The target is an SCP2 domain-containing protein from Actinomycetota, a small domain of a family best known for binding lipids. The binder is an antibody Fv, a paired VH and VL. Every structure and every outcome described here was computed by a model; nothing was measured at the bench.

Target sequence: MNDTRTIQFRVVMAKNDERVDGPDDADTVATIAKADAAMDPTVAFMRGKLKITGPTGPLFDALSSGRAAEVIARLLAG

Starting design: VH: EVQLVESGGGLVQPGGSLRLSCAASGFNYDPPDAHWVRQAPGKGLEWVASIIIIFNKKYYADSVKGRFTISADTSKNTAYLQMNSLRAEDTAVYYCARGGPDPELIGTMFYWGQGTLVTVSS VL: DIQMTQSPSSLSASVGDRVTITCRASQSISDYLAWYQQKPGKAPKLLIYSATSLQSGVPSRFSGSRSGTDFTLTISSLQPEDFATYYCQQTLNAPLTFGQGTKVEIK

In silico complex, binder last:
């Protein structure tokens, strides 16, 4: 499967303070607050805490592969 | 009326295997998760495994990782627990549980079956 | 792993008493906590979800509260059908750990 769709992750640490991974022109943007970022990302998505703009496919792929958890944990740690 | 019916328990020797089933009926929504919780005789509740069904995302207690597998078959409204390499300490009543209609409440066990007894003894 | 420390392990009470059971999480779990009731030989039954929300069909004498990582289940006026074992459970993350239980007995 040749999927060229991209995803950006954002962890909102504070007002006007976000840590970002991925292209600024990503097809999908997934955003989570610092307070929720230690939560399992699949659970966070189900709970409406990991919020998404754009198509859901790139996020579902990142959740299934474990990449979402790795990226969010890295951003949270700094 | 929601009903969860566990089956597949019984007496098995150490090292043996069992497959538990949890047949669900009466839901007017698709529950997002399924869980197995066990209770050894005279003891408290111990979480064993969970699955978030839409993602096939599975979680296990450390005490059962590598030995037990949770799964779900949505066409049969049934969750399963495959238990391999059973040990005496796995002896318990095994309950299945399912979530409510709100996916924000994933992890909370809204409905419970009556349990099936698994005895692991020589 | 998140540990749930429940106290007391048992208590004796009379019908009409106010009963308080506490549960402490080893780390912040926000409001991701549920309370269950289990009678002998029966499956557990959900009482409270999200720390304070009463499940449908559960009598209003049951209530839940939270202060930080300390959670409380209160029965305002104990009834004969309330003699049971009560468990808290954190629902934030797997492993979805339970407290060890509190047995409420007739005095």
């Amino acid at each position: 499967m040749n999927d060229t769709r991209t995803i950006q992750f954002r962890v909102v640490m504070a007002k006007n303070d976000e840590r970002v991974d991925g292209p600024d022109d990503a097809d999908t943007v997934a955003t989570i607050a610092k307070a929720d970022a230690a939560m399992d990302p699949t659970v966070a998505f189900m709970r409406g805490k990991l919020k998404i703009t754009g198509p859901t496919g790139p996020l579902f792929d990142a959740l299934s592969s474990g990449r979402a958890a790795e990226v969010i944990a890295r951003l949270l740690a700094g | 009326e929601v009903q969860l019916v566990e089956s597949g328990g019984g007496l098995v020797q150490p090292g043996g295997s069992l497959r538990l089933s949890c047949a669900a009926s009466g839901f007017n929504y698709d529950p997002p998760d399924a869980h197995w919780v066990r209770q050894a005789p005279g003891k408290g509740l111990e979480w064993v495994a969970s699955i978030i069904i839409i993602f096939n995302k599975k979680y296990y207690a450390d005490s059962v990782k590598g030995r037990f597998t949770i799964s779900a078959d949505t066409s049969k409204n049934t969750a399963y627990l495959q238990m391999n390499s059973l040990r005496a300490e796995d002896t318990a009543v095994y309950y299945c549980a399912r979530g409510g209609p709100d996916p924000e409440l994933i992890g909370t066990m809204f409905y419970w079956g009556q349990g099936t007894l698994v005895t692991v003894s020589s | 792993d998140i540990q749930m420390t429940q106290s007391p392990s048992s208590l004796s009470a009379s019908v009409g008493d106010r009963v308080t059971i506490t549960c402490r999480a080893s780390q912040s779990i926000s409001d991701y906590l549920a309370w269950y009731q289990q009678k002998p030989g029966k499956a557990p039954k959900l009482l409270i979800y999200s720390a304070t929300s009463l499940q449908s069909g559960v009598p209003s004498r049951f209530s839940g509260s939270r202060s930080g990582t300390d959670f409380t289940l209160t029965i305002s006026s104990l009834q004969p059908e309330d003699f049971a074992t009560y468990y808290c459970q954190q629902t934030l993350n797997a492993p979805l750990t339970f407290g060890q239980g509190t047995k409420v007995e007739i005095k």

Binder residues carry the prefix H: or L: and are numbered sequentially along each chain; residues without a prefix belong to the target. The starting antibody sat over a helical patch with a greasy centre (V43, F45, M46, F60, L63) and polar or charged surroundings (D40, T42, R47). CDR-H2 did most of the work: H:F55 reached T42, F45, M46, F60 and L63, H:I52 lay against T42 and M46, and H:Y59 hydrogen-bonded to D40. CDR-H3 covered M46 and R47, while the light chain gathered around R47, with L:N93 reaching the backbone of D40.

## Trial 1: position H:59

The mutation was Y to W at position H:59, in CDR-H2. The tyrosine rested against D40 and hydrogen-bonded to it. Predicted affinity was about level with the parent, which stayed in place. The tryptophan kept its contact with D40 and added V43, but the hydrogen bond went, and H:I106 lost V43. A larger aromatic surface may have made up for the lost polar contact.

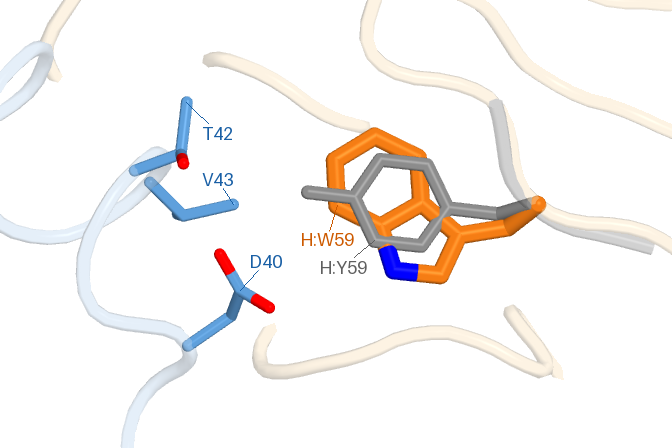
Close-up of Y to W at position H:59, with the old side chain gray, the new one orange and target residues D40, T42 and V43 blue. Only one of the repeated predictions is pictured each time, with dashes for its possible hydrogen bonds; the text follows the consensus of the predictions, so the two can differ.

## Trial 2: positions H:101 and L:32

Two mutations came together: P to G at position H:101, in CDR-H3, and Y to D at position L:32, in CDR-L1. The proline had no steady contact with the target; the tyrosine lay against M39 and R47. The pair is expected to hurt binding, so the parent was kept. L:D32 formed a salt bridge with R47, yet contacts to M46, V43 and R47 were lost elsewhere. One new charge pair probably did not repay the lost aromatic surface, though the glycine may share the blame.

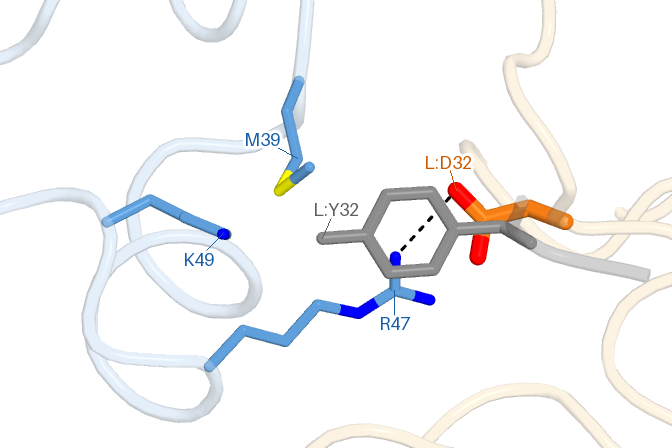
Close-up of Y to D at position L:32, with target residues M39, R47 and K49.

## Trial 3: positions H:55 and L:91

Here F to L at position H:55, in CDR-H2, was joined by T to H at position L:91, in CDR-L3. The phenylalanine touched five target residues, and L:T91 held R47 through its backbone. The model saw no real change in predicted affinity, and the parent remained. H:L55 kept T42, M46 and F60 but lost F45 and L63. L:H91 kept the backbone bond and added a side-chain hydrogen bond to R47, which may have offset the smaller greasy contact.

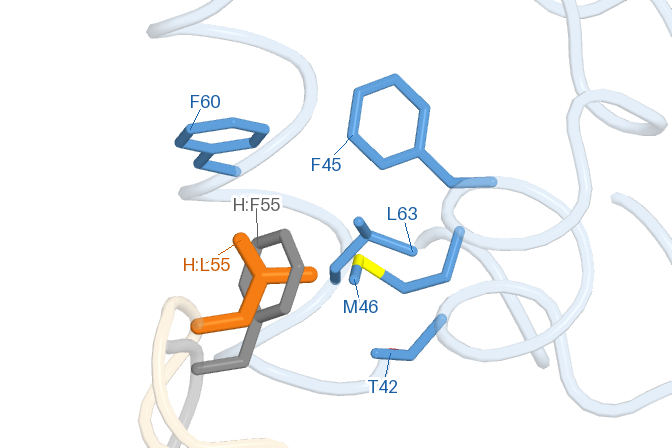
Close-up of F to L at position H:55, with target residues T42, F45, M46, F60 and L63.

## Trial 4: position L:93

The single mutation was N to S at position L:93, in CDR-L3. The asparagine side chain hydrogen-bonded to the backbone of D40. Predicted affinity was higher, and the serine was carried into a new parent. Oddly, L:S93 had no steady contact with the target at all. The contacts do not explain the gain; they suggest only that the asparagine's bond was dispensable.

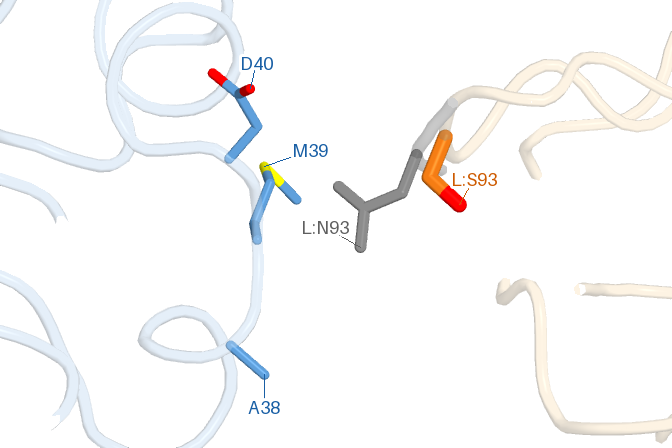
Close-up of N to S at position L:93, with target residues A38, M39 and D40.

## Trial 5: position H:59

Position H:59 came up again, this time Y to F. The tyrosine still held D40 by contact and hydrogen bond. The phenylalanine is expected neither to help nor to hurt, and the parent was unchanged. The ring stayed against D40 without the hydrogen bond, while H:K57 formed a salt bridge with D40 and H:I52 reached V43. As with tryptophan, the aromatic ring seems to matter more than the hydroxyl.

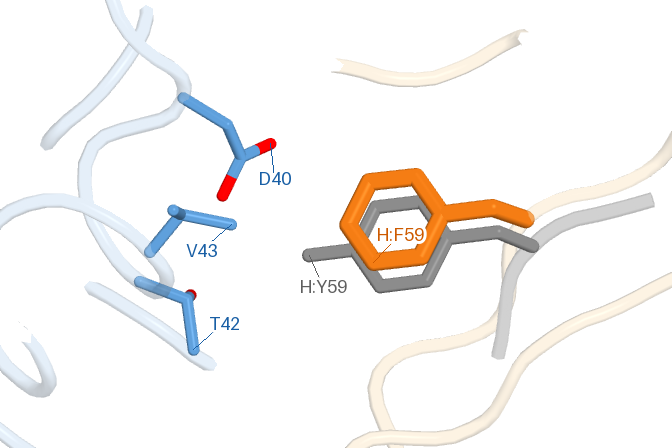
Close-up of Y to F at position H:59, with target residues D40, T42 and V43.

## Trial 6: positions H:55 and H:106

The mutations were F to I at position H:55, in CDR-H2, and I to V at position H:106, in CDR-H3. The phenylalanine still spanned T42, F45, M46, F60 and L63; H:I106 touched M46 and bonded to R47 through its backbone. Together they are expected to help, and both were carried forward. Each new residue kept its predecessor's contacts, and H:K57 gained S64. Smaller aliphatic side chains may simply fit this greasy patch better, but the trial cannot say which one mattered.

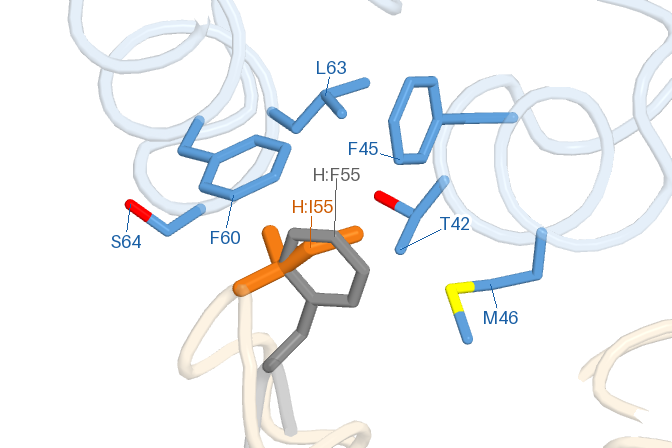
Close-up of F to I at position H:55, with target residues T42, F45, M46, F60, L63 and S64.

## Trial 7: positions H:103 and L:92

P to K at position H:103, in CDR-H3, was paired with L to Q at position L:92, in CDR-L3. The proline made only marginal contact with M46, and the leucine only grazed V43 and R47. The model gave the pair a higher predicted affinity, and both joined the parent. H:K103 now lay firmly against M46, and L:Q92 hydrogen-bonded to R47. A polar side chain plausibly suits the charged R47 better than leucine did, but the two effects were not separated.

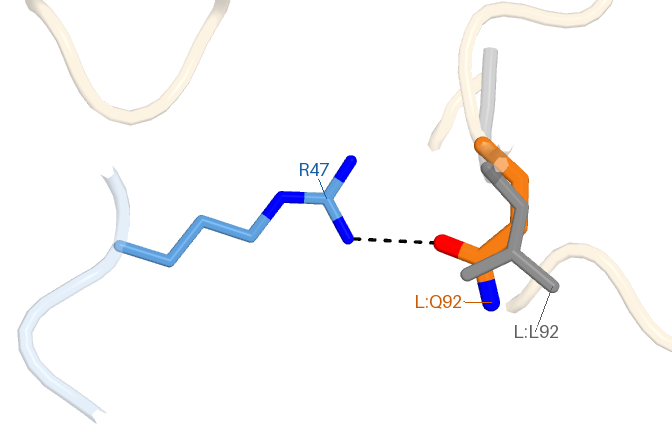
Close-up of L to Q at position L:92, with target residue R47.

## Trial 8: positions H:55 and H:106

This trial put two earlier residues back: I to F at position H:55 and V to I at position H:106. H:I55 covered the same five target residues as before, and H:V106 sat on M46. Predicted affinity was far lower, and the parent stood. H:F55 touched the same five residues, and H:I106 regained its backbone bond to R47, but L:Q92 exchanged its side-chain bond to R47 for a backbone one. The contacts hardly account for so large a drop; tighter packing around the bulkier side chains is one possibility.

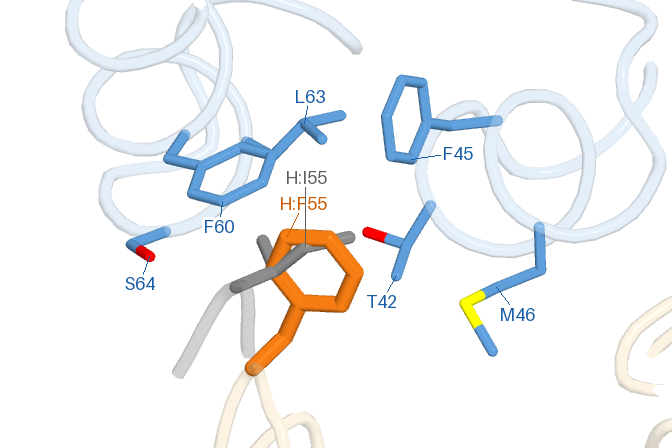
Close-up of I to F at position H:55, with target residues T42, F45, M46, F60, L63 and S64.

## Trial 9: positions H:54 and H:59

Both mutations fell in CDR-H2: I to V at position H:54 and Y to V at position H:59. H:I54 lay against F60, and H:Y59 held D40. The pair is expected to hurt badly, and the parent was kept. The model could not place this complex reliably, so its new contacts cannot be read. Valine removes the aromatic ring at H:59, a likely part of the loss, though H:54 also shrank.

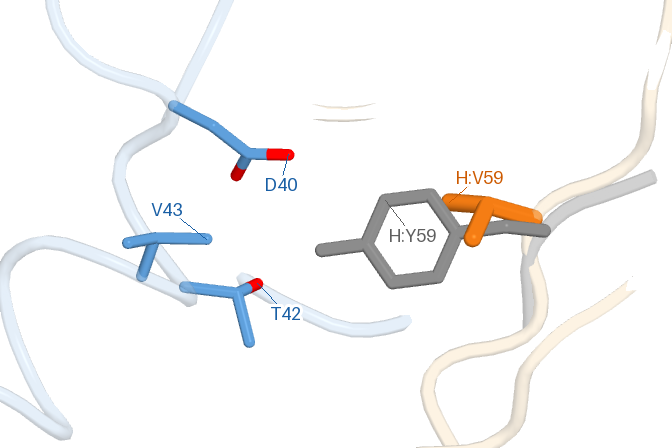
Close-up of Y to V at position H:59, with target residues D40, T42 and V43.

## Trial 10: positions H:32 and H:106

P to L at position H:32, in CDR-H1, came with V to I at position H:106. The proline skimmed M46, while the valine rested on it. Predicted affinity came out lower, leaving the parent as it was. H:L32 made fuller contact with M46, H:I106 stayed there, and H:E104 gained a backbone bond to R47, but H:I52 lost T42. Extra bulk around M46 may have disturbed its neighbours; which mutation did more is unknown.

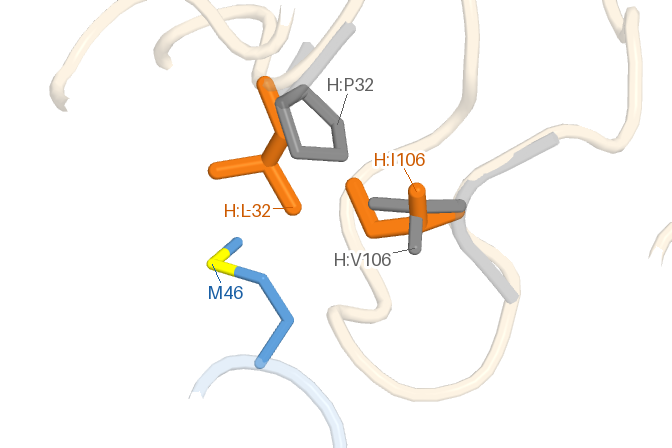
Close-up of V to I at position H:106 and P to L at position H:32, with target residue M46.

## Trial 11: positions H:55 and H:57

The CDR-H2 mutations were I to F at position H:55 and K to R at position H:57. The isoleucine covered its five residues, and the lysine touched T42 and S64. The model predicted a much lower affinity, and neither was kept. H:F55 held all five contacts and added a backbone bond to S64; H:R57 formed a salt bridge with D40 but lost S64. On paper the interface looks no poorer, so the contacts leave the result unexplained.

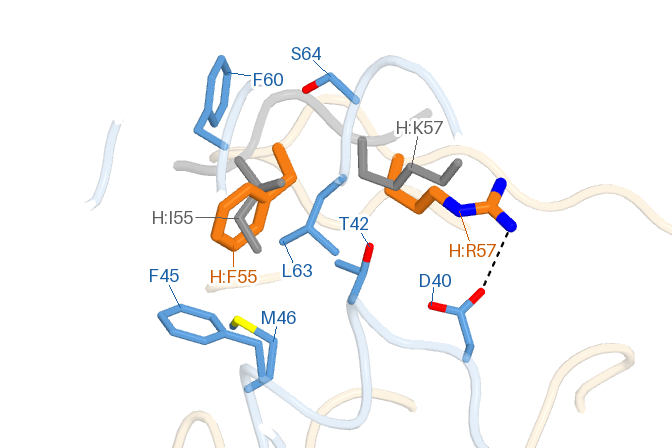
Close-up of I to F at position H:55 and K to R at position H:57, with target residues D40, T42, F45, M46, F60, L63 and S64.

## Trial 12: position H:54

I to L at position H:54 was tried alone. The isoleucine lay against F60. Predicted affinity barely moved, and the parent stayed. The leucine kept F60, although H:I55 lost M46. The two side chains are equally greasy and similar in size, which probably explains the tie.

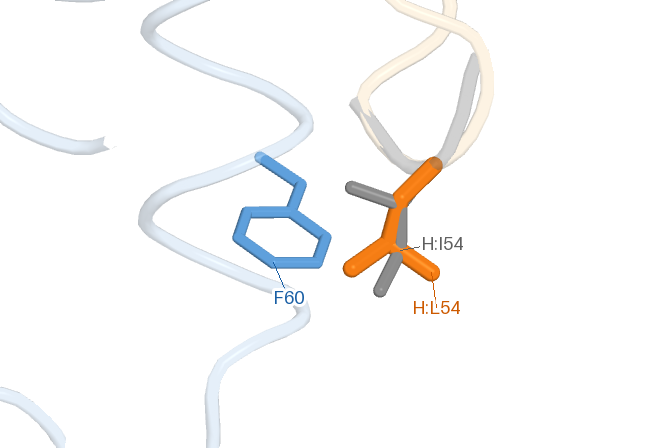
Close-up of I to L at position H:54, with target residue F60.

## Trial 13: positions H:59 and H:104

Y to N at position H:59 was combined with E to D at position H:104, in CDR-H3. The tyrosine held D40; the glutamate lay along R47. The combination is expected to hurt severely, and the parent was retained. H:N59 lost D40 altogether. H:D104 kept R47 and added a backbone bond to it, but L:Q92 dropped its own bond there. Loss of the aromatic ring is the likelier cause, though not an isolated one.

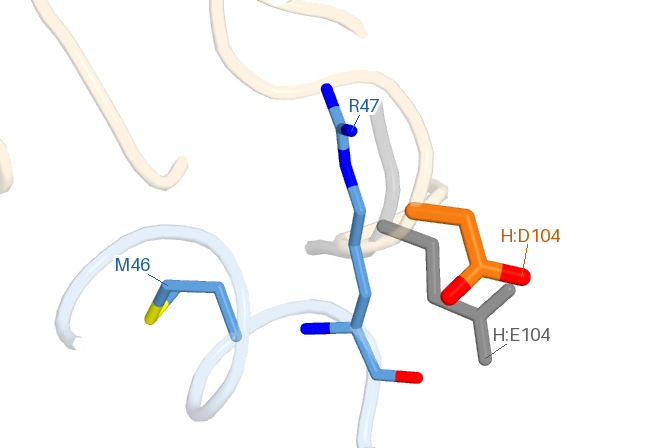
Close-up of E to D at position H:104, with target residues M46 and R47.

## Trial 14: positions H:52 and H:54

Two more CDR-H2 mutations were I to L at position H:52 and I to T at position H:54. H:I52 touched T42 and M46, and H:I54 touched F60. Predicted affinity fell steeply, so the parent held. No reliable placement emerged, and the contacts cannot be compared. Threonine puts a smaller, more polar side chain beside greasy F60, a plausible weakness, but the leucine may also have contributed.

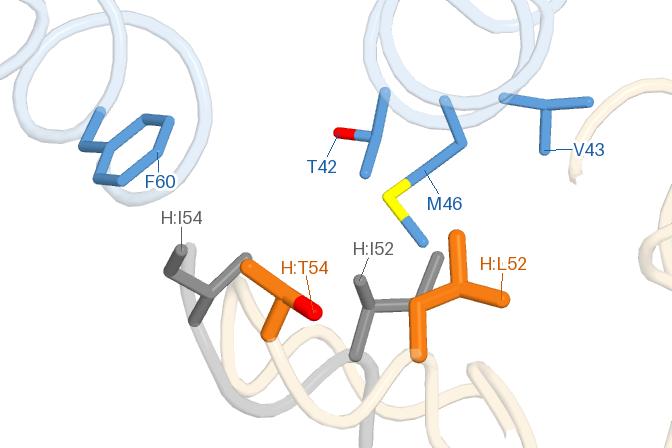
Close-up of I to L at position H:52 and I to T at position H:54, with target residues T42, V43, M46 and F60.

## Trial 15: position H:54

This single mutation was I to F at position H:54, where the isoleucine met F60. It is expected to hurt, and the parent was unchanged. The phenylalanine reached T42, F45, M46 and F60, but H:I55 lost F45 and M46, and H:K57 lost T42. The larger ring seems to have taken over its neighbours' contacts rather than adding to them.

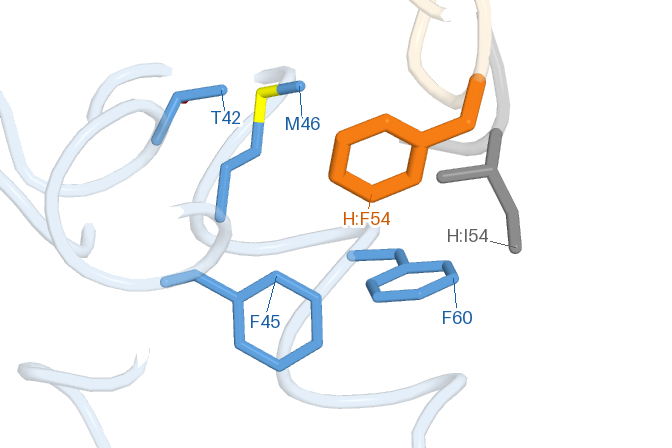
Close-up of I to F at position H:54, with target residues T42, F45, M46 and F60.

## Trial 16: position H:57

K to I at position H:57 was also made alone. The lysine lay against T42 and S64. The model put predicted affinity far lower, and the lysine stayed. The isoleucine touched the same two residues, while H:I55 lost T42 and M46. Isoleucine gives up a positive charge in a polar spot not far from acidic D40, which may be the main cost.

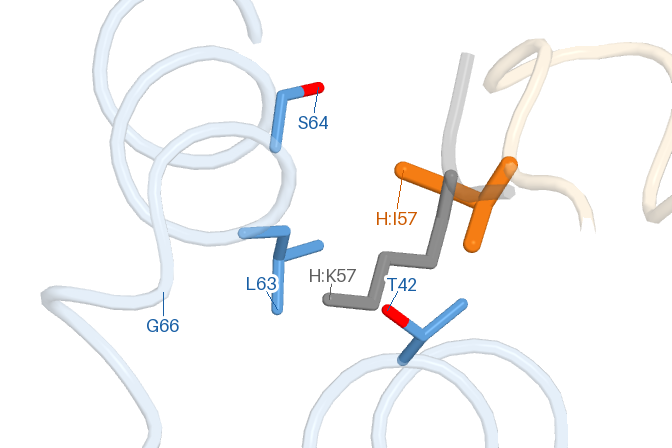
Close-up of K to I at position H:57, with target residues T42, L63, S64 and G66.

## The final design

The best design was the parent set in trial 7. It carries L:S93, H:I55, H:V106, H:K103 and L:Q92, and its predicted affinity is far higher than the starting design's.

Final design: VH: EVQLVESGGGLVQPGGSLRLSCAASGFNYDPPDAHWVRQAPGKGLEWVASIIIIINKKYYADSVKGRFTISADTSKNTAYLQMNSLRAEDTAVYYCARGGPDKELVGTMFYWGQGTLVTVSS VL: DIQMTQSPSSLSASVGDRVTITCRASQSISDYLAWYQQKPGKAPKLLIYSATSLQSGVPSRFSGSRSGTDFTLTISSLQPEDFATYYCQQTQSAPLTFGQGTKVEIK

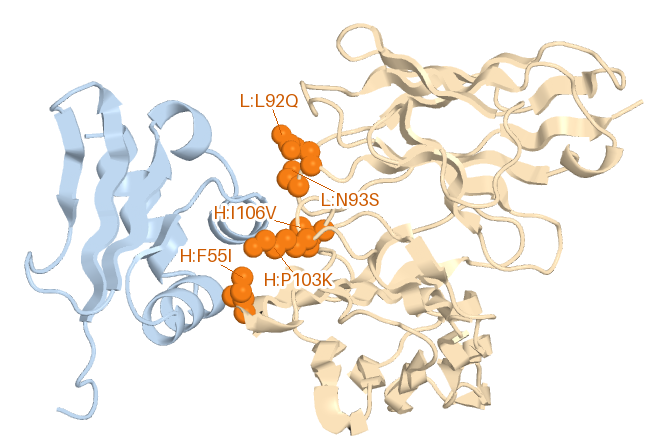
The whole final complex, target pale blue and binder pale orange, with the side chains that differ from the start shown as orange spheres.

## What this target wants from a binder

The predictions favor a CDR-H2 that fills the greasy patch without crowding it. At H:55, isoleucine spanning T42, F45, M46, F60 and L63 looks best, and phenylalanine is worth avoiding, though it was never tested alone against isoleucine. At H:54, isoleucine or leucine suits F60; phenylalanine was worse by itself, and the smaller valine and threonine appeared only in pairs that did badly. H:I52 is best left alone, on thinner evidence.

At H:59 the predictions favor an aromatic side chain beside D40: tyrosine, phenylalanine and tryptophan were about equal, while valine and asparagine came with large losses in paired trials. H:57 should stay lysine: isoleucine was clearly costly, and arginine failed only alongside another mutation.

Around M46, valine at H:106 and lysine at H:103 belong to the best design, though neither was isolated. R47 favors polar or acidic partners, such as L:Q92 and H:E104, but a new salt bridge from L:D32 did not rescue its trial. At L:93, serine was better than asparagine for reasons the contacts do not show. The broader caution is that more contacts, or a new charge pair, did not reliably mean higher predicted affinity.